User: Which surface of the target does this nanobody cover? The target is a MobA-like NTP transferase domain-containing protein from Alphaproteobacteria.

Target: MRTEHIAAVLLAAGTSSRFGEEDKLMATLRGKPMAAHVLETVASMAFAELVAVTRPIDDAPVLHRKLDRRGYSIIVNDRPQDGMSGSIVRAVRHVLPNRDVRGILICLADMPDVPQTHYNHICLAAEDIRSVVASTDGFSSSPPAFIGRKHFPELLALRGDQGARALLSHGLQIEAPAGILRDIDTPDDLATAG

Starting nanobody: EVQLVESGGGVVQPGRSLRLSCAASGFTNLFYVMHWVRQAPGKGLEWIGYILNSRLIYYNPSLKSLVTISRDDSTNTLYLQMNSLRAEDTAIYYCAKSRIISPGYESNGNFDYWGKGTLVTVSS

Folding the sequences together gives this model.
Amino acid sequence: MRTEHIAAVLLAAGTSSRFGEEDKLMATLRGKPMAAHVLETVASMAFAELVAVTRPIDDAPVLHRKLDRRGYSIIVNDRPQDGMSGSIVRAVRHVLPNRDVRGILICLADMPDVPQTHYNHICLAAEDIRSVVASTDGFSSSPPAFIGRKHFPELLALRGDQGARALLSHGLQIEAPAGILRDIDTPDDLATAG
Amino acid sequence: EVQLVESGGGVVQPGRSLRLSCAASGFTNLFYVMHWVRQAPGKGLEWIGYILNSRLIYYNPSLKSLVTISRDDSTNTLYLQMNSLRAEDTAIYYCAKSRIISPGYESNGNFDYWGKGTLVTVSS
Repeated sequence: MRTEHIAAVLLAAGTSSRFGEEDKLMATLRGKPMAAHVLETVASMAFAELVAVTRPIDDAPVLHRKLDRRGYSIIVNDRPQDGMSGSIVRAVRHVLPNRDVRGILICLADMPDVPQTHYNHICLAAEDIRSVVASTDGFSSSPPAFIGRKHFPELLALRGDQGARALLSHGLQIEAPAGILRDIDTPDDLATAG
Repeated sequence: EVQLVESGGGVVQPGRSLRLSCAASGFTNLFYVMHWVRQAPGKGLEWIGYILNSRLIYYNPSLKSLVTISRDDSTNTLYLQMNSLRAEDTAIYYCAKSRIISPGYESNGNFDYWGKGTLVTVSS
């Protein structure tokens, strides 16, 4: 599917409790904030719409500024306990009125090592509005993932994180080389990514 | 239920071309990728390639110049075109499907379904 028919959805509302007092998305990785790797790559891919789901601006003022400069529509998830499903529901509600969008690409701001070629493979594997295409490391399914518009009612009905995982696990799986799907959750993970 | 039926095998002379077909029924293509695999007499399985759509087709690098995979969505039929056949191309040819693909290299994820195969014999 061409990116002009896809809304990119960047999930960036997660908690940073494993990083102690610091915001992990703003932690420096290879000379720039961790989240900048993903948001800049995604912004370069000519999506129909750029959507980011973030914490409130008081909690993430630098992230909000970087997203705004790159043309993201910013949606606040002020209930981080709702998890990934809560962020997805908010993003789908935003996208739903845009009839030119045939599906969403879910991206995680804490996966800085996903190359543009992998995002492109996910998009190319999406044939139409019925498609579900997920990433896999060979053991589990995860974002980056494409979800066609046919599934938006199911996404709007999500409760808890297991529903989103179940939808992805039933889709077509694009296997990635080891390490590119790692999420950065701890200072040690960040030091290793280096 | 899911059915994969290969056809178009037979005895062919060296240097000729052959087109194999795989008729697929009982599923949608949305969550599955179609493969061609072959097994020569006394040898292991050799993955030929897969197709998801016209933009996502991958071949075994050793066979890339010898084969072309295509799909007709209106008939739900997978094709394998083989050119300049040699005796070493004698094999049972299978179509198979999987839910996992590995772009740019051989897929060895579990194949969920297999056809019965069609025999190609390249002989003078």

Advisor: It covers the target's helix around H121, L124 and A125, the following loop with E127 and R130, and S169 through E175, which ends in a strand. The binder's CDR2 lies against the helix, while CDR3 pairs with the strand. Numbering is sequential along each chain, without an antibody scheme. All structures and binding changes here are computed predictions, not laboratory measurements.

User: Is the binder with N29I and L52V stronger?

Advisor: Yes, it is predicted to be far stronger, and becomes the incumbent. In CDR2, L52 touches target A125 and L172, whereas V52 touches only A125. In CDR1, position 29 makes no steady contact either way, but F31 replaces L30 against target R130. The shorter valine may seat CDR2 better, though neither edit is tested alone.

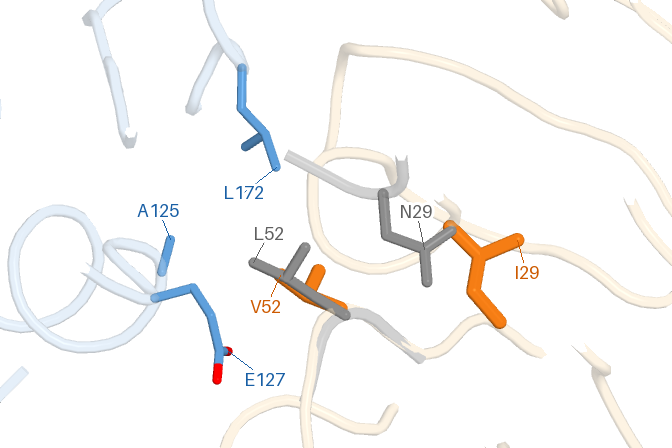
L52V and N29I with target A125, E127 and L172; old side chains are gray, new ones orange and target residues blue. Here and below, any dashes link polar atoms that lie close in one sampled model; only those that persist from model to model count as bonds in the text.

User: What happens to binding when the binder carries N53I and I101W?

Advisor: Predicted binding deteriorates sharply, with no reliable placement of the binder. In the incumbent, CDR2's N53 hydrogen-bonds to the target's L124 backbone, and CDR3's I101 pairs backbones with target Q173 and E175. Isoleucine cannot make that side-chain bond, and tryptophan may crowd the strand.

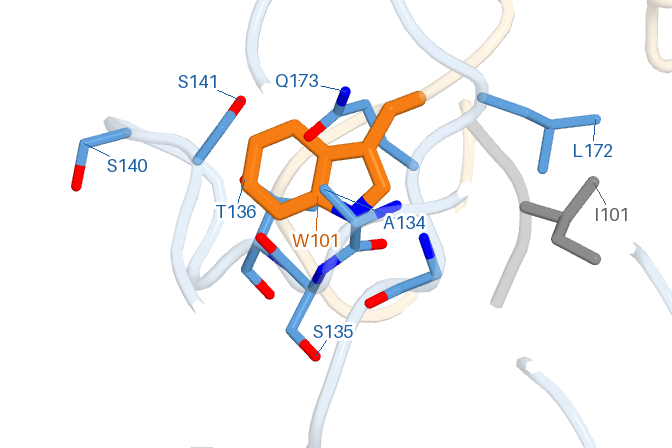
I101W laid onto the earlier pose, near target L172, Q173 and I174.

User: Say what L56Y does to the interaction.

Advisor: It tightens the modelled interaction and is carried forward. CDR2's L56 touches only target A125; tyrosine also lies against H121 and L124 and hydrogen-bonds to H121. The broad ring probably covers the helix better.

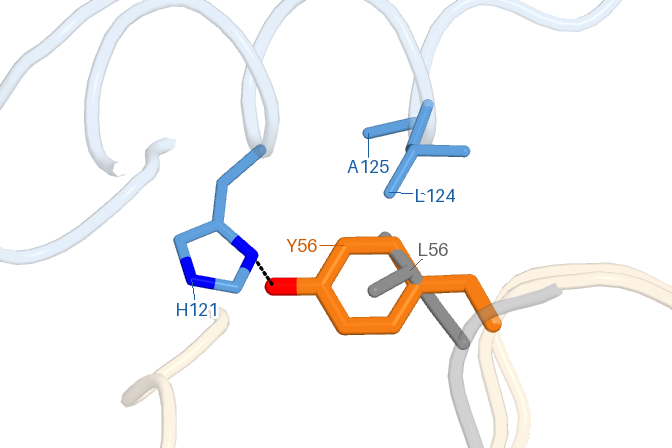
L56Y beside target H121, L124 and A125.

User: How do F31E and R99T change affinity?

Advisor: They are expected to lower it greatly, and no dependable pose emerges. The incumbent's F31 rests on target R130, while CDR3's R99 hydrogen-bonds to the backbones of target H170 and Q173. Glutamate removes the ring and threonine has little reach, so either could be responsible.

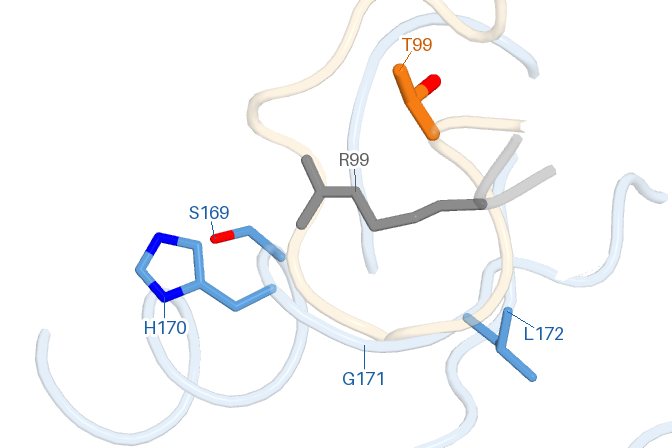
R99T laid onto the earlier pose, near target S169 through L172.

User: Does the Y32G and R99K variant bind more tightly than the incumbent?

Advisor: No, less tightly, according to the prediction. CDR1's position 32 only grazes target L172 before and after. K99 keeps the pairing with target Q173 but bonds to the backbone of S169 instead of H170. That shift may hurt, or glycine may make CDR1 too flexible.

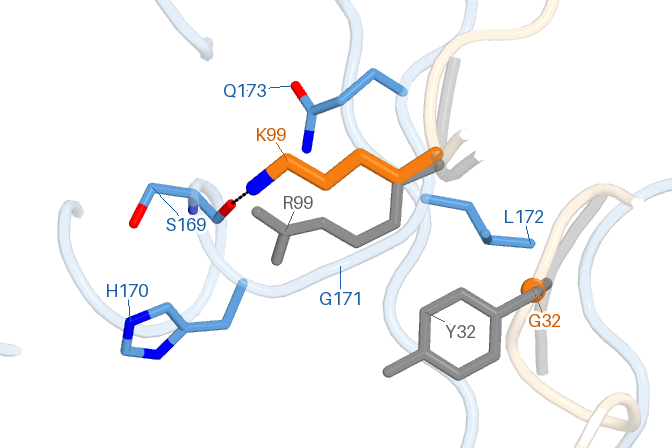
R99K and Y32G with target S169 through Q173.

User: Is the F31S and R99Q variant a stronger binder?

Advisor: No, it is predicted to be weaker. S31 gives up the packing against target R130 and just brushes L172. Q99 bonds to the target backbone at S169, H170 and G171 and keeps the Q173 pairing, so the missing ring seems the likelier cost.

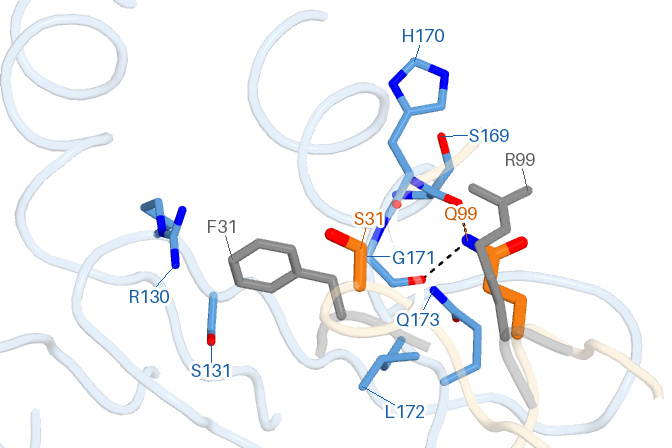
R99Q and F31S with target R130 and S169 through Q173.

User: What happens with F31M and S102M?

Advisor: Computed binding deteriorates severely, leaving the pose uncertain. These edits remove both the ring against target R130 and the CDR3 hydroxyl that bonds to target E175. Methionine probably replaces neither well, but this round cannot separate them.

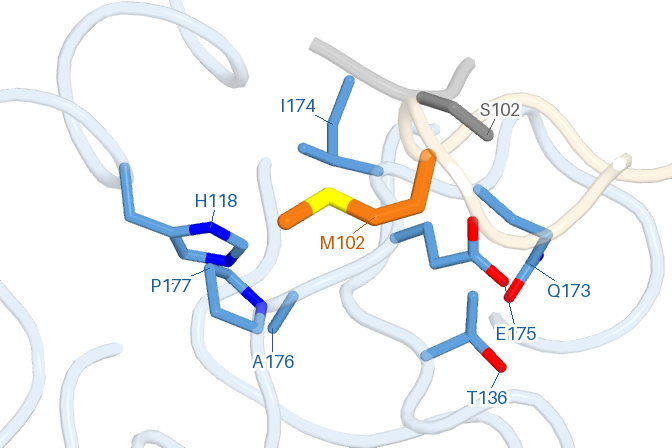
S102M laid onto the earlier pose, near target Q173 through P177.

User: Say what L30I does to the interaction.

Advisor: Nothing notable; the predicted interaction holds, and L30 stays. This CDR1 position trades packing on target E127 for a glancing touch on R130, and binder I100 loses contact with target Q173. Neither lost contact appears crucial.

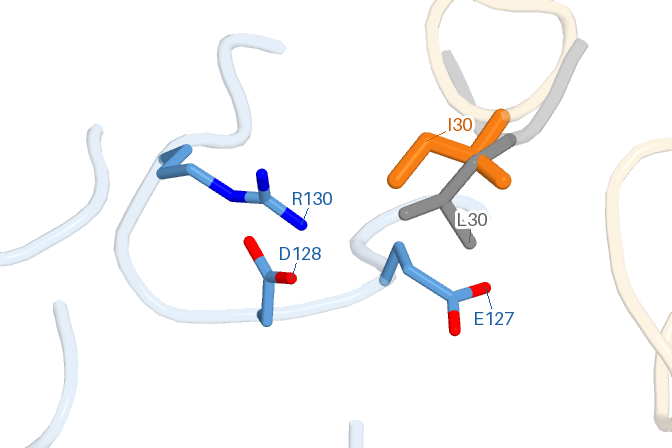
L30I with target E127, D128 and R130.

User: How do N53Y and S102I change affinity?

Advisor: Expected affinity falls steeply, with no trustworthy pose. Both edits replace small polar side chains that hydrogen-bond to the target, at the L124 backbone and E175 respectively. Lost bonds or added bulk at either site could explain it.

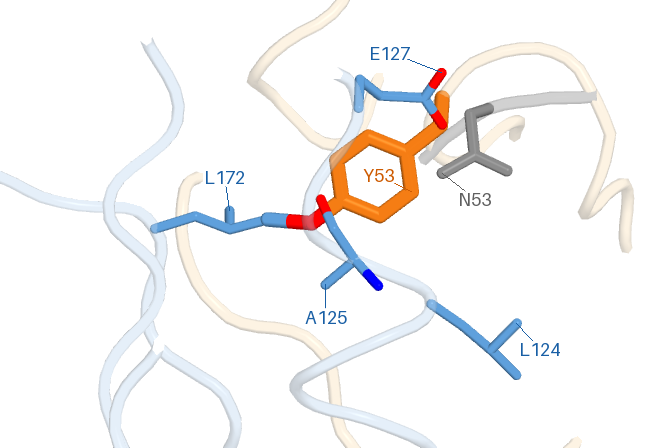
N53Y with target L124, A125, E127 and L172.

User: Does the Y56F variant bind more tightly than the incumbent?

Advisor: No, it is modelled to bind about as tightly, so Y56 stays. Phenylalanine loses the hydrogen bond to target H121 but still covers H121, L124 and A125. This suggests that tyrosine's benefit comes mainly from its ring.

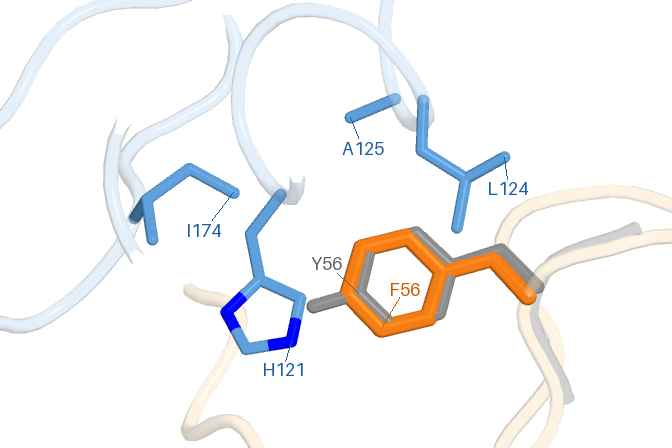
Y56F with target H121, L124, A125 and I174.

User: Is the I101V and Y105G variant a stronger binder?

Advisor: Yes, it is predicted to be stronger and becomes the incumbent. V101 keeps the backbone pairing with target Q173 and E175 and the packing on I174, but no longer touches L172. Position 105, also in CDR3, has no steady contact either way. The contacts do not explain the gain.

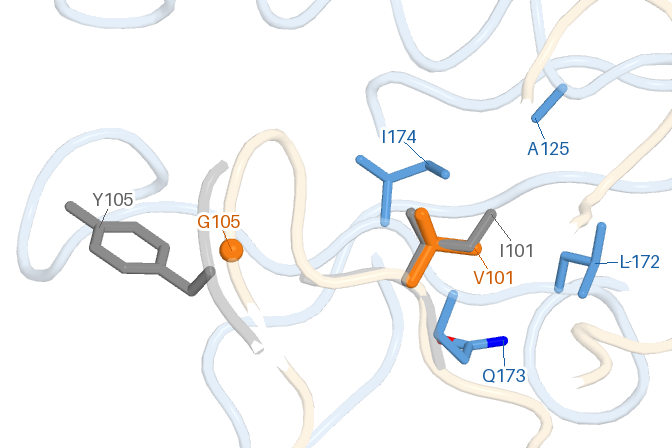
I101V and Y105G with target A125 and L172 through I174.

User: What happens when the binder carries R99Q alone?

Advisor: Predicted binding stays level, and R99 is kept. Glutamine retains the bonds to the target's H170 and Q173 backbones and adds S169 and G171. Positive charge therefore seems unnecessary here. This also points to F31S in the earlier pairing, although the incumbent has since changed.

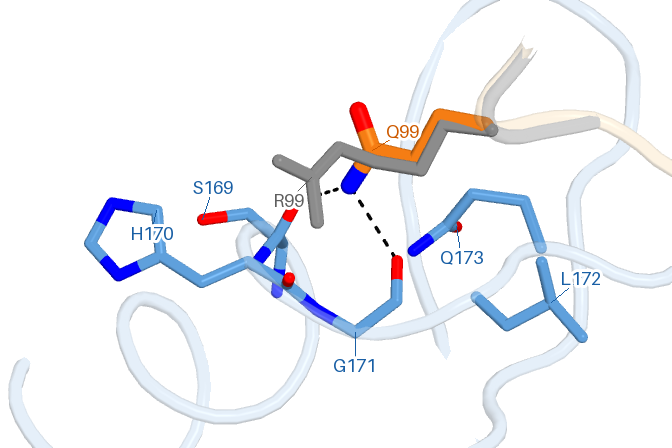
R99Q with target S169 through Q173.

User: Say what S54P and G104D do to the interaction.

Advisor: The modelled interaction holds, and neither edit is kept. In CDR2, S54 has no steady contact and proline only skims target E127. CDR3's position 104 has none before or after, which fits the lack of effect.

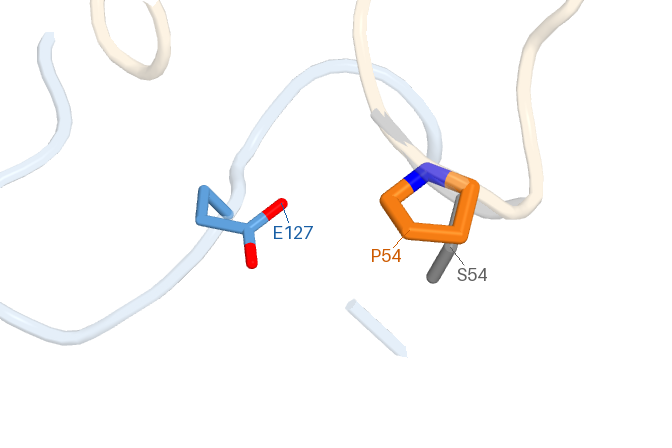
S54P beside target E127.

User: How does S54P with N110F change affinity?

Advisor: It lowers predicted affinity greatly. The pose shifts, and binder L30 leaves target E127. Since S54P is tolerated in the previous round, suspicion falls on N110F. Position 110 makes no steady contact as either residue, so phenylalanine may act by reshaping CDR3.

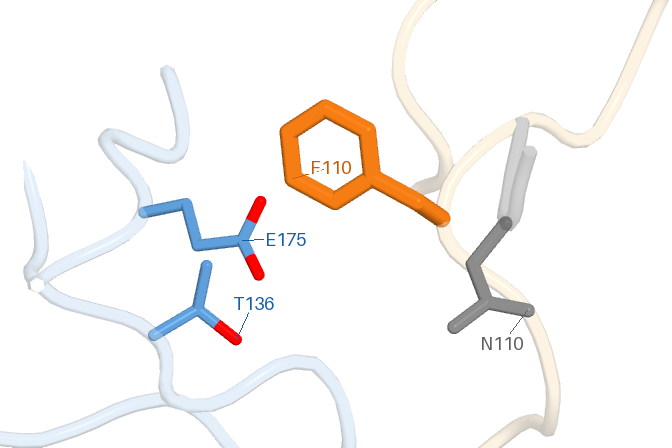
N110F with target T136 and E175, the old binder laid onto the new pose.

User: Does the Y56Q and V101Y variant bind more tightly than the incumbent?

Advisor: No, far less tightly in the prediction, with no credible pose. Glutamine removes the ring covering the target helix, while tyrosine may be too large where V101 meets target I174. The tryptophan variant hints at the same size limit, but neither bulky edit is tested alone.

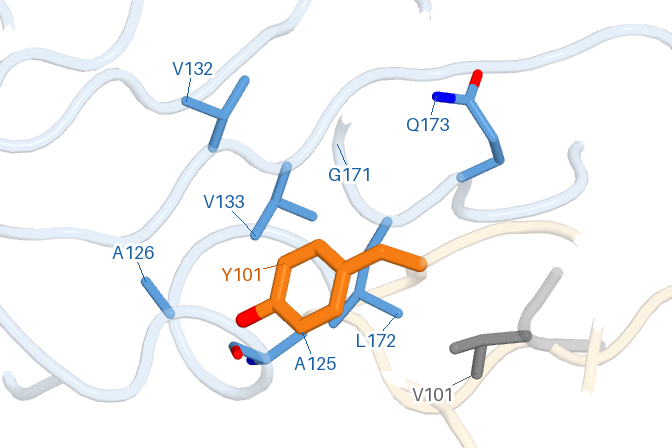
V101Y laid onto the earlier pose, near target A125, V132, L172 and Q173.

User: Which design is best overall?

Advisor: The one carrying N29I, L52V, L56Y, I101V and Y105G. It is predicted to bind far better than the start, with a confidently modelled interface.

Final nanobody: EVQLVESGGGVVQPGRSLRLSCAASGFTILFYVMHWVRQAPGKGLEWIGYIVNSRYIYYNPSLKSLVTISRDDSTNTLYLQMNSLRAEDTAIYYCAKSRIVSPGGESNGNFDYWGKGTLVTVSS

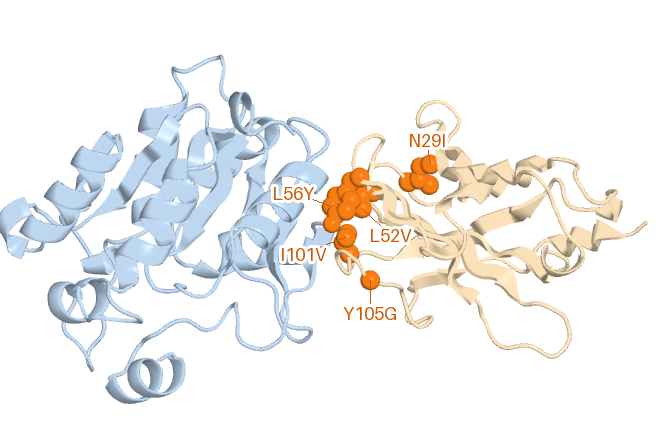
The final complex, with the target pale blue, the binder pale orange and side chains that differ from the start as orange spheres.

User: What does this target want from a binder?

Advisor: The predictions favor a CDR3 whose backbone pairs with target Q173 and E175, with arginine or glutamine at binder position 99 and a compact hydrophobic residue at 101. They favor an aromatic ring at binder position 56 over the target helix, with or without a hydroxyl.

Paired edits give less certain support for valine at binder position 52, F31 against target R130, and the small hydrogen-bonding N53 and S102 facing target L124 and E175. With the same caution, the predictions argue against removing the binder's rings at 31 and 56, or adding bulk at 53, 101, 102 and even the noncontacting 110.